# Mutating an antibody Fv against a PriB/PriC domain protein

The target is a primosomal replication protein PriB/PriC domain protein from Gammaproteobacteria.

Target sequence: MTLAQVQALIDAYYQAEMDLLAGKTVTFQGRTVSSENLSEIRKGRHEMEQRKQSLLSGRNRLSPSLARFE

Starting Fv, numbered sequentially along each chain: VH: QVQLVQSGAEVKKPGSSVKVSCKASGGSLNFFVVSWVRQAPGQGLEWMGGILIYLGVANYAQKFQGRVTITADESTSTAYMELSSLRSEDTAVYYCARQLETDDYEDKTIVYGLGIWGQGTTVTVSS VL: QSALTQPASVSASPGQSITISCTGTSSDVGGLAYVSWYQQHPGKAPKLLIFDVSKRPSGVSHRFSGSKSGNTASLTISGLQAEDEADYYCSSSPNSFNYVFGTGTKVTVL

Predicted structure:
């Protein structure tokens, strides 16, 4: 995944989280989710944020080889 | 190269619903937010809402909350906007628009500017 | 959500420069975090001229420039040409899921 794609997913997870916290229901991956699904949404956002950090760390051209980050 | 092609003009009666489609050709929409923007005759642009196609996550302007539903079909790169309880003031041209992807930053980046627009769909609500 | 404020119209002669203002609101979405500008000719879809306050997409003339100071964004059109006669809209967004447009400005080339 590219940095742009990861950021797009983070933004979408964040929007869903904010809507759930406001008491709205949200369509997510073809299903309706509500506040009872908040932990799943937060977990998804956290995973994407960790992936973003991994991609940003991989930009350091002094440290990684591509083989070590697969 | 990416083009957004919208469904054709519609004439509707008050109280009914309309569903407009927006299909991409020449590329995928999956990781972009596709927005819906309307323009009543002689009036300005009005943002209605947007959807990230890959996750099917949508948000709506407060004015349209409860009347608009934005959905997507990832497999066909198509977004849909449905507006219910139509009134005469809903007469407008409805546009879909995709975010710009730019290389002005070191990496390719998806920015908030709406860089690709559909041709528009005229919806007329008349009694 | 209140529209961003723009002057209703601006006019100038060919070769002159004009500046169109866009005043933000107190809301998060109208706060001018990221500003875009659009040009619209009659009967046509809008065209993106400026994103991220001051950046030009590929293919947009360097005659268009954008800036922001305080709660006001500005679009400057230098070397005004007949084809610049159009409507111009600013937009504000803090993220990909929240936008508001300005009221629009009609530019007339005398």
């Amino acid at each position: 995944m590219t940095l742009a794609q990861v950021q797009a997913l983070i933004d979408a997870y964040y929007q869903a989280e904010m809507d759930l916290l406001a008491g709205k229901t949200v369509t997510f991956q073809g299903r309706t989710v509500s506040s009872e699904n908040l932990s799943e949404i937060r977990k998804g956002r956290h995973e994407m944020e960790q992936r973003k950090q991994s991609l940003l760390s991989g930009r350091n051209r002094l440290s990684p080889s591509l083989a070590r980050f697969e | 190269q990416v083009q957004l092609v919208q469904s054709g003009a519609e004439v509707k009666k008050p109280g009914s619903s309309v569903k407009v489609s927006c299909k991409a050709s020449g590329g995928s929409l999956n990781f972009f937010v596709v927005s819906w923007v309307r323009q009543a005759p002689g009036q300005g642009l009005e943002w209605m809402g947007g959807i990230l196609i890959y996750l099917g996550v949508a948000n709506y302007a407060q004015k349209f909350q409860g009347r608009v539903t934005i959905t997507a079909d990832e497999s066909t790169s198509t977004a849909y906007m449905e507006l219910s309880s139509l009134r005469s003031e809903d007469t407008a041209v409805y546009y879909c628009a995709r975010q710009l992807e730019t290389d002005d930053y070191e990496d390719k980046t998806i920015v908030y500017g709406l860089g690709i627009w559909g041709q528009g769909t005229t919806v007329t609500v008349s009694s | 959500q209140s529209a961003l404020t723009q002057p209703a119209s601006v006019s100038a002669s060919p070769g002159q420069s004009i500046t169109i203002s866009c005043t933000g609101t107190s809301s998060d979405v109208g706060g001018l975090a990221y500003v875009s500008w659009y040009q619209q000719h009659p009967g046509k879809a809008p065209k993106l001229l400026i994103f991220d306050v001051s950046k030009r997409p590929s293919g947009v003339s360097h005659r268009f420039s954008g800036s922001k100071s305080g709660n006001t964004a500005s679009l400057t059109i230098s070397g005004l040409q007949a084809e610049d006669e159009a409507d111009y809209y600013c937009s504000s967004s803090p993220n990909s899921f929240n936008y508001v447009f300005g009221t629009g400005t009609k530019v007339t080339v005398l």

All structures here are computer models, and the binding effects are predicted from them, not measured.

1. Q: What does light-chain Ser96→Tyr do in CDR-L3? A: Predicted affinity falls sharply. The serine only grazes target Asp11, and with tyrosine the antibody cannot be placed reliably on the target. A large ring may not fit here, though there are no trustworthy new contacts to confirm it. The starting design remains the template, the best design so far and the base for the next mutation.

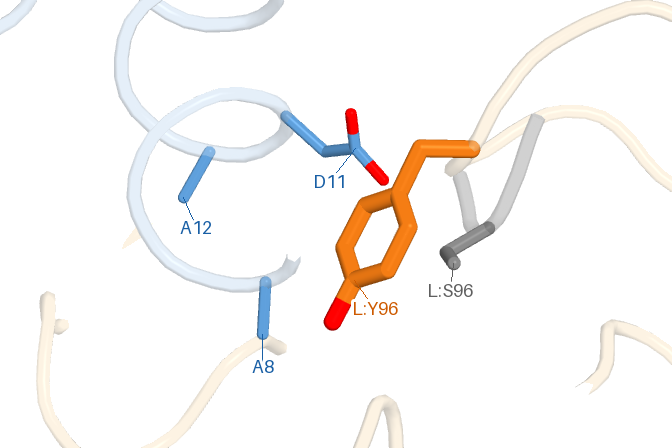
Light-chain Ser96→Tyr laid onto the template's pose near target Ala8, Asp11 and Ala12, with the old side chain gray, the new one orange and target residues blue. Here and below, any dashes link polar atoms that lie close in one sampled model; a bond that most other predictions lack is treated as absent in the text.

2. Q: How does heavy-chain Val57→Leu fare in CDR-H2? A: It is predicted to improve binding. Valine rests against target Ala12, while the longer leucine also reaches Ala16, Val26 and Phe28. Covering this nonpolar patch probably outweighs what is lost as the pose shifts: heavy-chain Phe31 leaves target Leu9, and heavy-chain Ile110 leaves target Ala4. Leu57 joins the template.

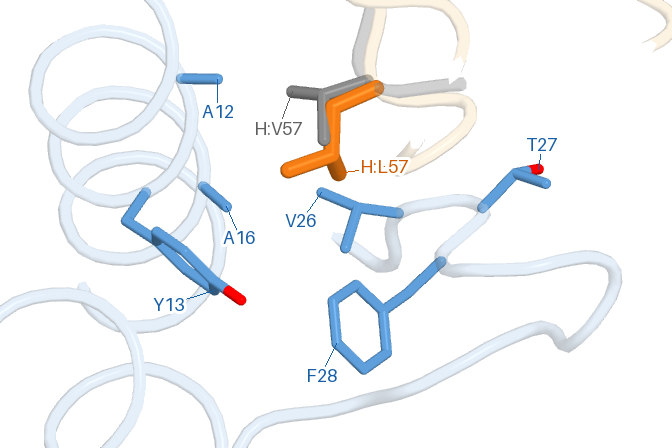
Heavy-chain Val57→Leu with target Ala12, Ala16, Val26 and Phe28.

3. Q: What about heavy-chain Leu55→Trp, in the same loop? A: The predicted effect is strongly negative. Leucine nestles against target Leu9, Tyr13, Phe28 and Gln29, with a backbone-to-backbone hydrogen bond to Gln29. Tryptophan keeps those neighbors and adds Ala12, but loses the bond. Other contacts are traded too, with heavy-chain Leu52 leaving target Leu9 as heavy-chain Phe31 returns to it. The bulky indole probably keeps the loop from seating closely, and the template keeps Leu55.

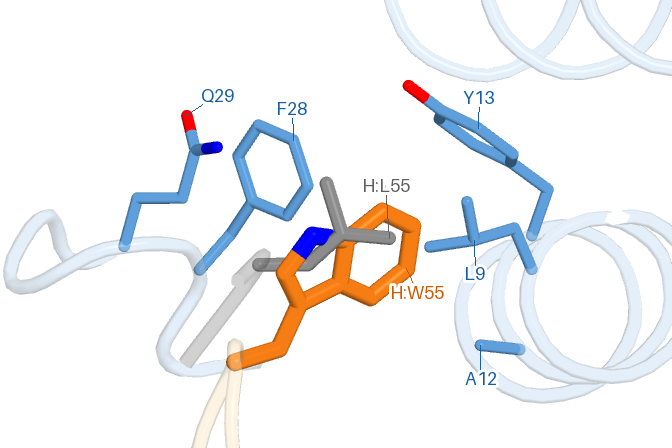
Heavy-chain Leu55→Trp among target Leu9, Ala12, Tyr13, Phe28 and Gln29.

4. Q: What happens with heavy-chain Thr109→Asp + Tyr112→Arg in CDR-H3? A: Predicted binding is greatly reduced. Position 109 just brushes target Leu3 with either residue. Tyr112 lies against target Gln7, whereas arginine finds no lasting partner, and the pose moves. Trading a flat ring for a flexible, charged chain is a plausible cause, but the aspartate could contribute too. Neither is kept.

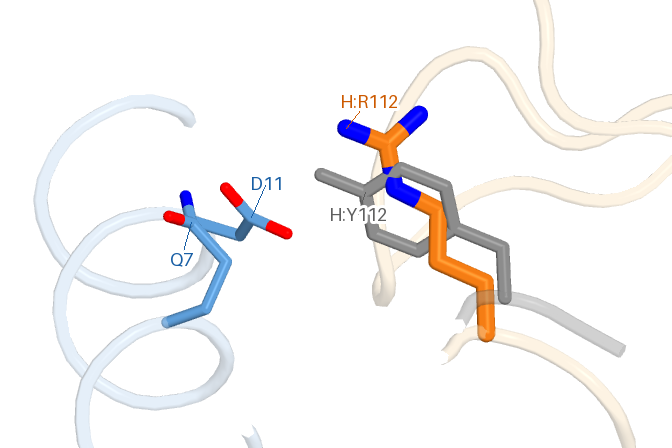
Heavy-chain Tyr112→Arg beside target Gln7 and Asp11.

5. Q: How does heavy-chain Gln99→Phe + light-chain Phe97→Trp compare with the template? A: Predicted binding is essentially unchanged. In CDR-H3, Phe99 turns a glancing contact with target Ala8 into real packing, and light-chain Ser96 also gains contact with that alanine. In CDR-L3, the larger ring at 97 stays on target Ala12 and swaps Gln15 for Asp11. The mutations may each be neutral or may cancel out, and the template stands.

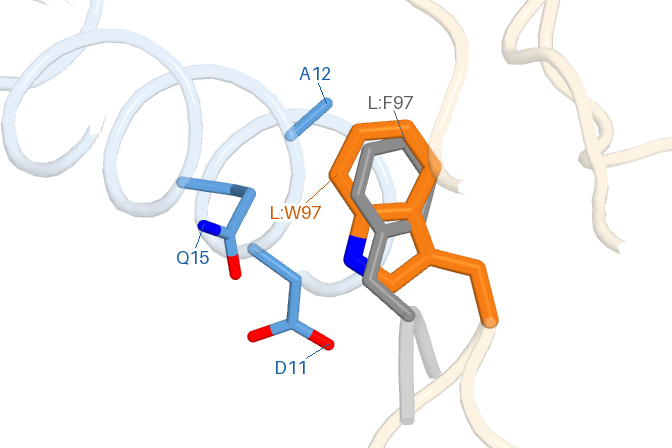
Light-chain Phe97→Trp with target Asp11, Ala12 and Gln15.

6. Q: What comes of heavy-chain Leu52→Ile + light-chain Ser96→Arg? A: The pair is predicted to impair binding severely. In the template, Leu52 of CDR-H2 sits against target Leu9 and Ala12, while Ser96 makes hydrogen bonds to target Asp11, including one involving backbone. The mutant yields no dependable model of the complex. Arginine could in principle pair with aspartate, but like tyrosine it may be too large here. Isoleucine's different branching could also matter, and both are dropped.

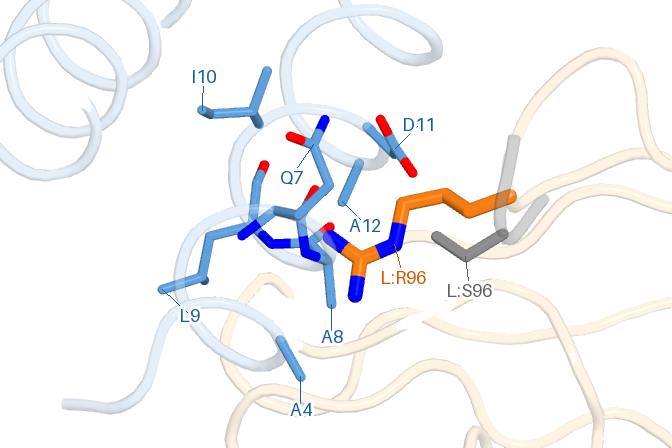
Light-chain Ser96→Arg laid onto the template's pose near target Gln7, Ala8, Asp11 and Ala12.

7. Q: And heavy-chain Phe31→Lys + light-chain Ser96→Ala? A: Predicted affinity falls steeply. Phe31, in CDR-H1, normally leans on target Met1 and Gln5, and lysine replaces its ring with a charge. Alanine removes the hydroxyl that Ser96 offers target Asp11. The new binding arrangement is too uncertain to read, so this design alone cannot say which loss matters. The template stays as it is.

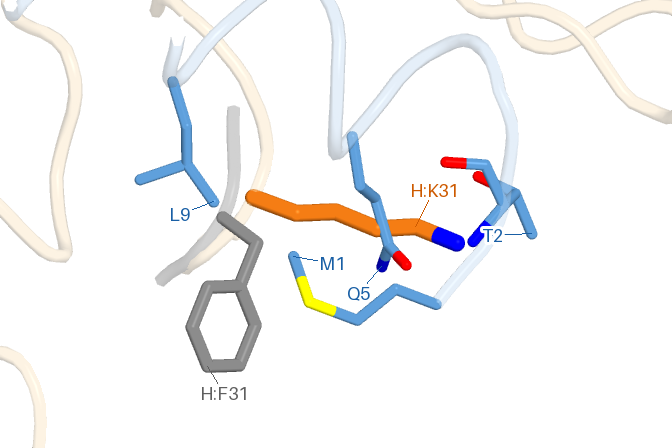
Heavy-chain Phe31→Lys laid onto the template's pose near target Met1, Thr2, Gln5 and Leu9.

8. Q: What is the effect of heavy-chain Gly56→Pro + light-chain Asn95→Asp? A: The predicted effect is negative. Gly56 in CDR-H2 only skims target Thr27, while proline meets target Gln29 and forms a backbone hydrogen bond with it. In CDR-L3, position 95 moves from touching target Asp11 to hydrogen bonding with Gln15, and the pose shifts. These contacts do not explain the decline, though proline may strain the loop or the new charge may sit poorly near target Asp11. Neither is adopted.

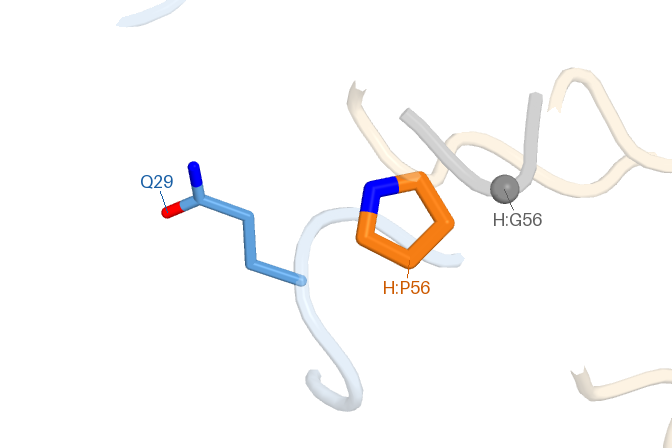
Heavy-chain Gly56→Pro next to target Gln29.

9. Q: How does heavy-chain Phe32→Val + Leu55→Tyr turn out? A: Predicted binding is reduced. In CDR-H1, Phe32 lies against target Gln5, but the smaller valine hardly does more than graze Ala8. Tyr55 keeps leucine's contacts, including the backbone bond to target Gln29, and adds contact with Ala12 and a hydrogen bond to Tyr13. Either the missing ring at 32 outweighs these gains or, as tryptophan suggested, an aromatic may suit 55 poorly. Both are set aside.

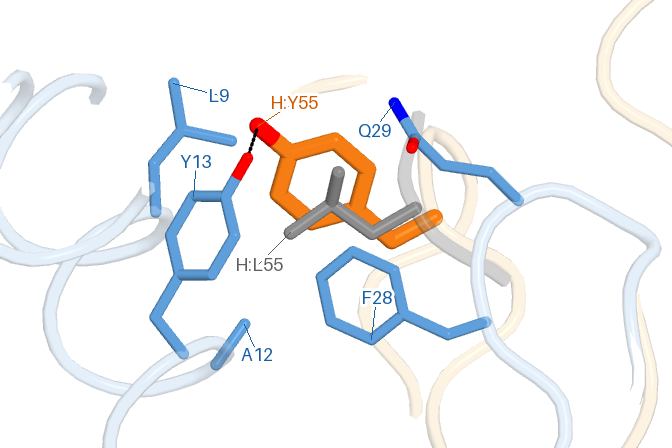
Heavy-chain Leu55→Tyr among target Leu9, Ala12, Tyr13, Phe28 and Gln29.

10. Q: What does heavy-chain Gln99→Val + Glu101→Asp do in CDR-H3? A: Predicted affinity rises. Valine gives up glutamine's faint touch on target Ala8, and aspartate holds target Thr2 through a hydrogen bond and packing, just as glutamate does. Elsewhere, light-chain Phe97 gains contact with target Asp11. The contacts explain little: a shorter acid may be cheaper to immobilize, or valine may steady the loop's base. Both enter the template and share the credit.

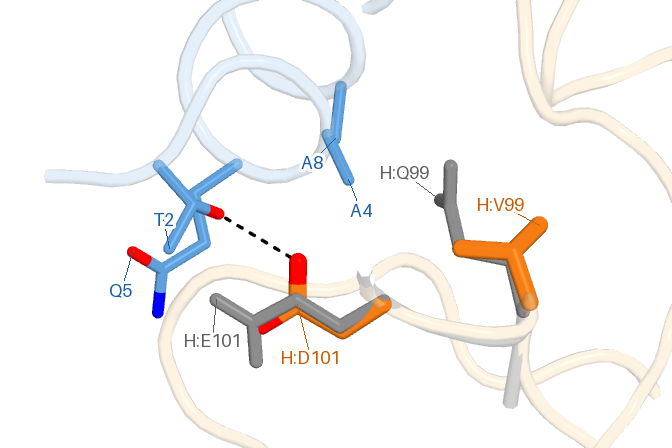
Heavy-chain Gln99→Val + Glu101→Asp with target Thr2, Ala4, Gln5 and Ala8.

11. Q: What about heavy-chain Asp107→Phe, further along CDR-H3? A: The predicted effect is about neutral. Aspartate forms a salt bridge with target Arg59, and phenylalanine makes no stable contact in its place. The bridge apparently adds little, as is common for ion pairs that compete with water. The template retains Asp107.

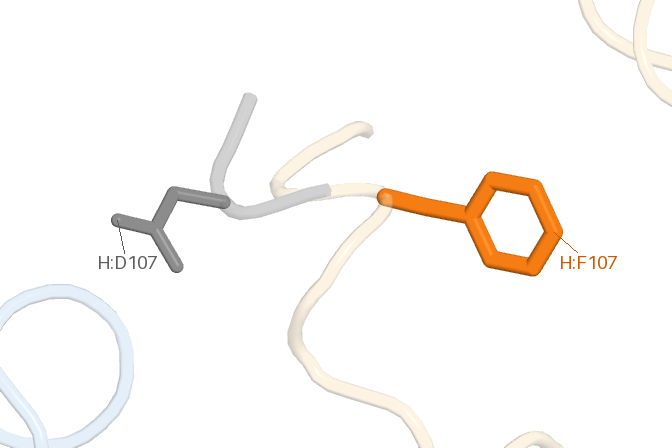
Heavy-chain Asp107→Phe, with the template laid onto the new pose and no target residue close enough to draw.

12. Q: How does heavy-chain Tyr112→Gln + light-chain Phe97→Trp fare? A: It is predicted to impair binding greatly. Tyr112 now lies across target Gln7 and Asp11 and hydrogen bonds to Asp11, while glutamine scarcely reaches either. Trp97 covers target Asp11 and Ala12 as phenylalanine does. Since Trp97 also appears in the neutral design 5, suspicion falls on losing the tyrosine, although that mutation is not tested alone. Neither carries forward.

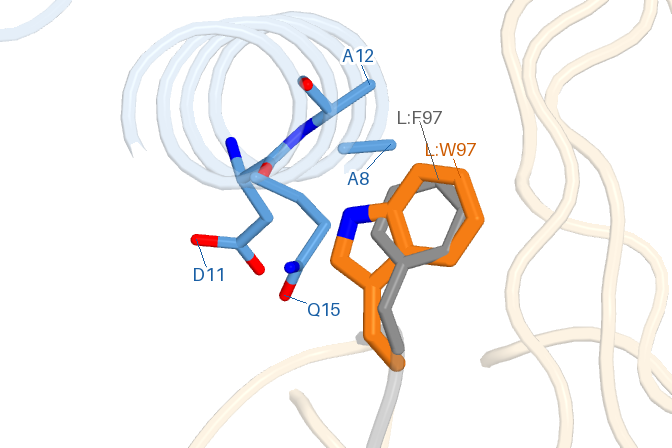
Light-chain Phe97→Trp with target Ala8, Asp11, Ala12 and Gln15.

13. Q: What follows from heavy-chain Leu100→Ile in CDR-H3? A: Predicted affinity holds about level. Leucine makes only marginal contact with target Ala4, and isoleucine makes none that persists. Neighboring heavy-chain Asp101 loses its packing against target Thr2 at no evident cost. Position 100 seems peripheral to the interface, and leucine stays.

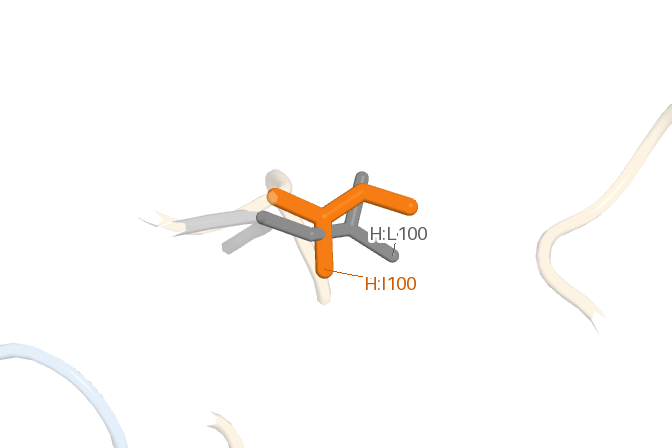
Heavy-chain Leu100→Ile, with no target residue close enough to draw.

14. Q: What happens with light-chain Phe97→Gly? A: Predicted binding is sharply reduced. The phenyl ring covers Asp11 and Ala12 on the target helix, while glycine has no side chain to do so and loses steady contact. This single mutation suggests that the ring supplies important packing, though glycine's flexibility may also loosen CDR-L3. Phe97 remains in the template.

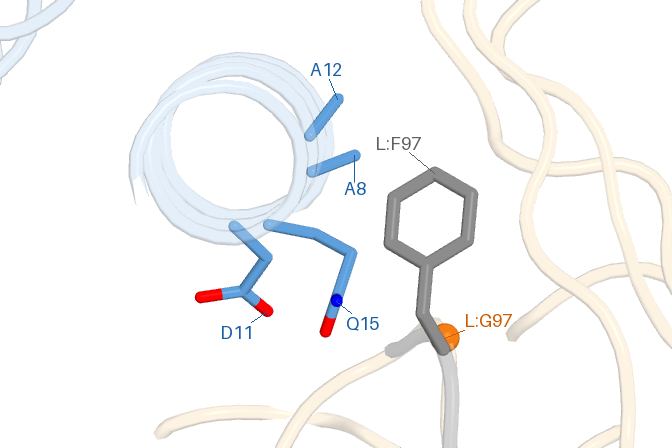
Light-chain Phe97→Gly facing target Ala8, Asp11, Ala12 and Gln15.

15. Q: And heavy-chain Tyr105→Glu in CDR-H3? A: Predicted binding is more or less unchanged. Tyrosine only brushes target Arg59, and glutamate forms no lasting contact despite its complementary charge. An opposite charge in the vicinity is evidently not enough to make a salt bridge. The mutation is not kept.

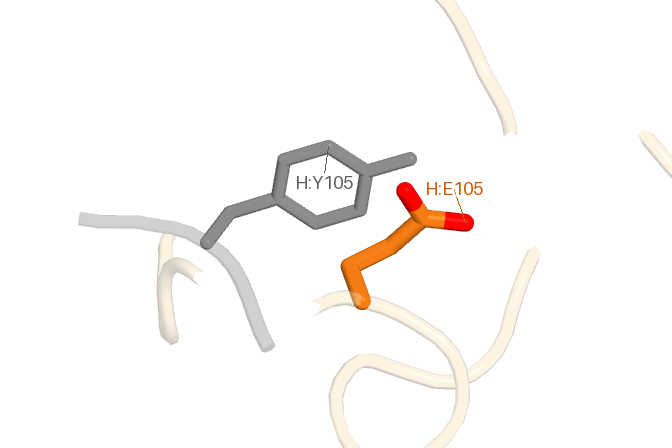
Heavy-chain Tyr105→Glu, with the template laid onto the new pose and no target residue close enough to draw.

16. Q: What does light-chain Ser96→Ala do by itself? A: The predicted effect is roughly neutral. Alanine loses the hydroxyl's hydrogen bond to target Asp11 but preserves the backbone bond and the packing. Small size therefore seems to matter more than the hydroxyl. This also points to heavy-chain Phe31→Lys as the likelier problem in design 7, although the template has changed since. Ser96 stays.

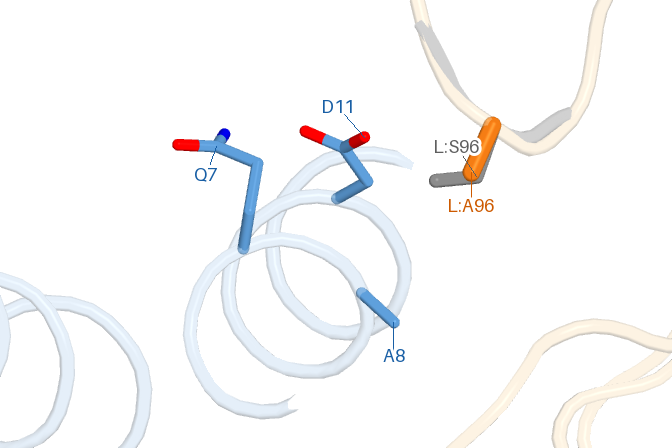
Light-chain Ser96→Ala beside target Gln7, Ala8 and Asp11.

17. Q: How does heavy-chain Leu57→Val + Ala58→Val turn out in CDR-H2? A: Predicted binding is improved. Leu57 touches target Ala12, Gln15, Ala16 and Val26, and the restored valine touches Ala12, Gln15 and Phe28. Val58 lightly meets target Gln15 and Asp19, where alanine has no steady contact. Valine at 57 now reaches Phe28, as leucine does in design 2, so the preferred length may depend on how the surrounding residues position the loop. The two mutations join the template together.

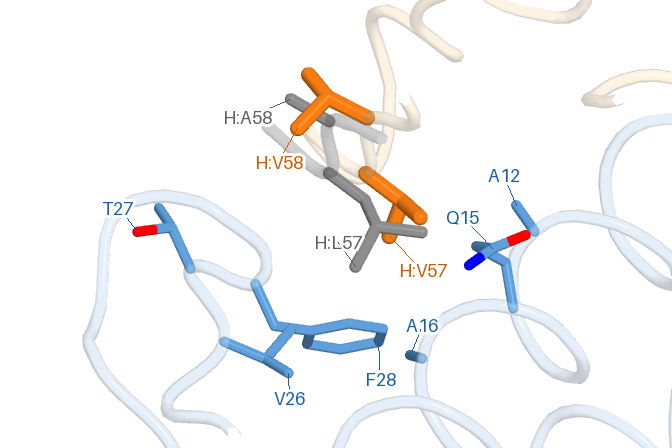
Heavy-chain Leu57→Val + Ala58→Val with target Ala12, Gln15, Ala16, Val26 and Phe28.

18. Q: What comes of heavy-chain Val57→Thr + Asn59→Gln? A: Predicted affinity falls. Threonine keeps target Ala12 but loses Gln15 and Phe28. Gln59 stays against target Gln15 and adds a hydrogen bond to Asp19. Elsewhere, heavy-chain Asp101 gains target Ala4 while heavy-chain Asp103 leaves target Thr2. A hydroxyl at the nonpolar patch may cost more than the new bond returns, though the two mutations are not separated. The template is unchanged.

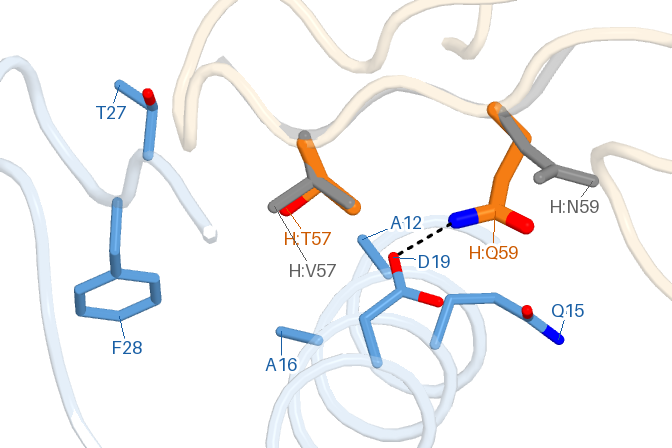
Heavy-chain Val57→Thr + Asn59→Gln with target Ala12, Gln15, Asp19 and Phe28.

Design 17 is the best overall, with a confidently modelled interface and predicted binding far better than at the start. It carries heavy-chain Ala58→Val + Gln99→Val + Glu101→Asp, with position 57 back at its original valine.

Final sequence: VH: QVQLVQSGAEVKKPGSSVKVSCKASGGSLNFFVVSWVRQAPGQGLEWMGGILIYLGVVNYAQKFQGRVTITADESTSTAYMELSSLRSEDTAVYYCARVLDTDDYEDKTIVYGLGIWGQGTTVTVSS VL: QSALTQPASVSASPGQSITISCTGTSSDVGGLAYVSWYQQHPGKAPKLLIFDVSKRPSGVSHRFSGSKSGNTASLTISGLQAEDEADYYCSSSPNSFNYVFGTGTKVTVL

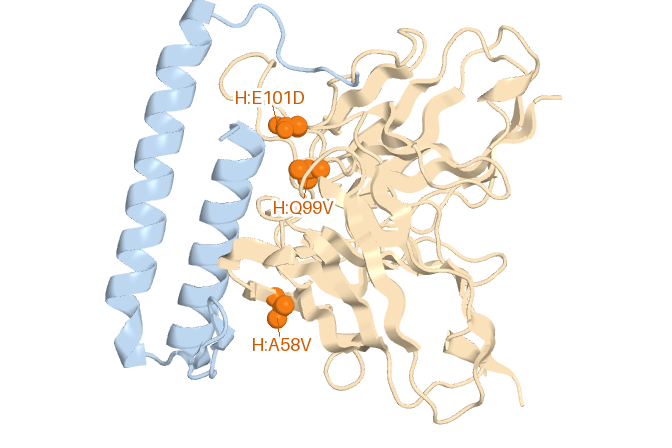
The whole final complex, with the target pale blue, the binder pale orange and side chains that differ from the start as orange spheres.

For this target, the predictions favor nonpolar coverage of the helix around its Leu9 and Ala12 and of the nearby strand at Phe28. Heavy-chain Leu52, Leu55 and Val57 provide it with modest aliphatic side chains, and Leu55 adds a backbone hydrogen bond to target Gln29. Leucine can also serve at 57, depending on context.

Aromatic rings are favored along the rest of that stretch: heavy-chain Phe31 and Phe32 around target Gln5, heavy-chain Tyr112 on target Gln7 and Asp11, and light-chain Phe97 over target Asp11, Ala12 and Gln15. The evidence is most direct for Phe97, since the others change only in pairs. The predictions also favor a small residue, serine or alanine, at light-chain 96, and heavy-chain Val99 together with Asp101, which hydrogen bonds to target Thr2. Heavy-chain 100, 105 and 107 tolerate the mutations tried.

The models argue against bulky residues at heavy-chain 55 or light-chain 96, against removing the contacting rings, and more tentatively against a polar residue at heavy-chain 57. An extra hydrogen bond or salt bridge is a poor guide to predicted affinity here, and a close nonpolar fit appears to count for more.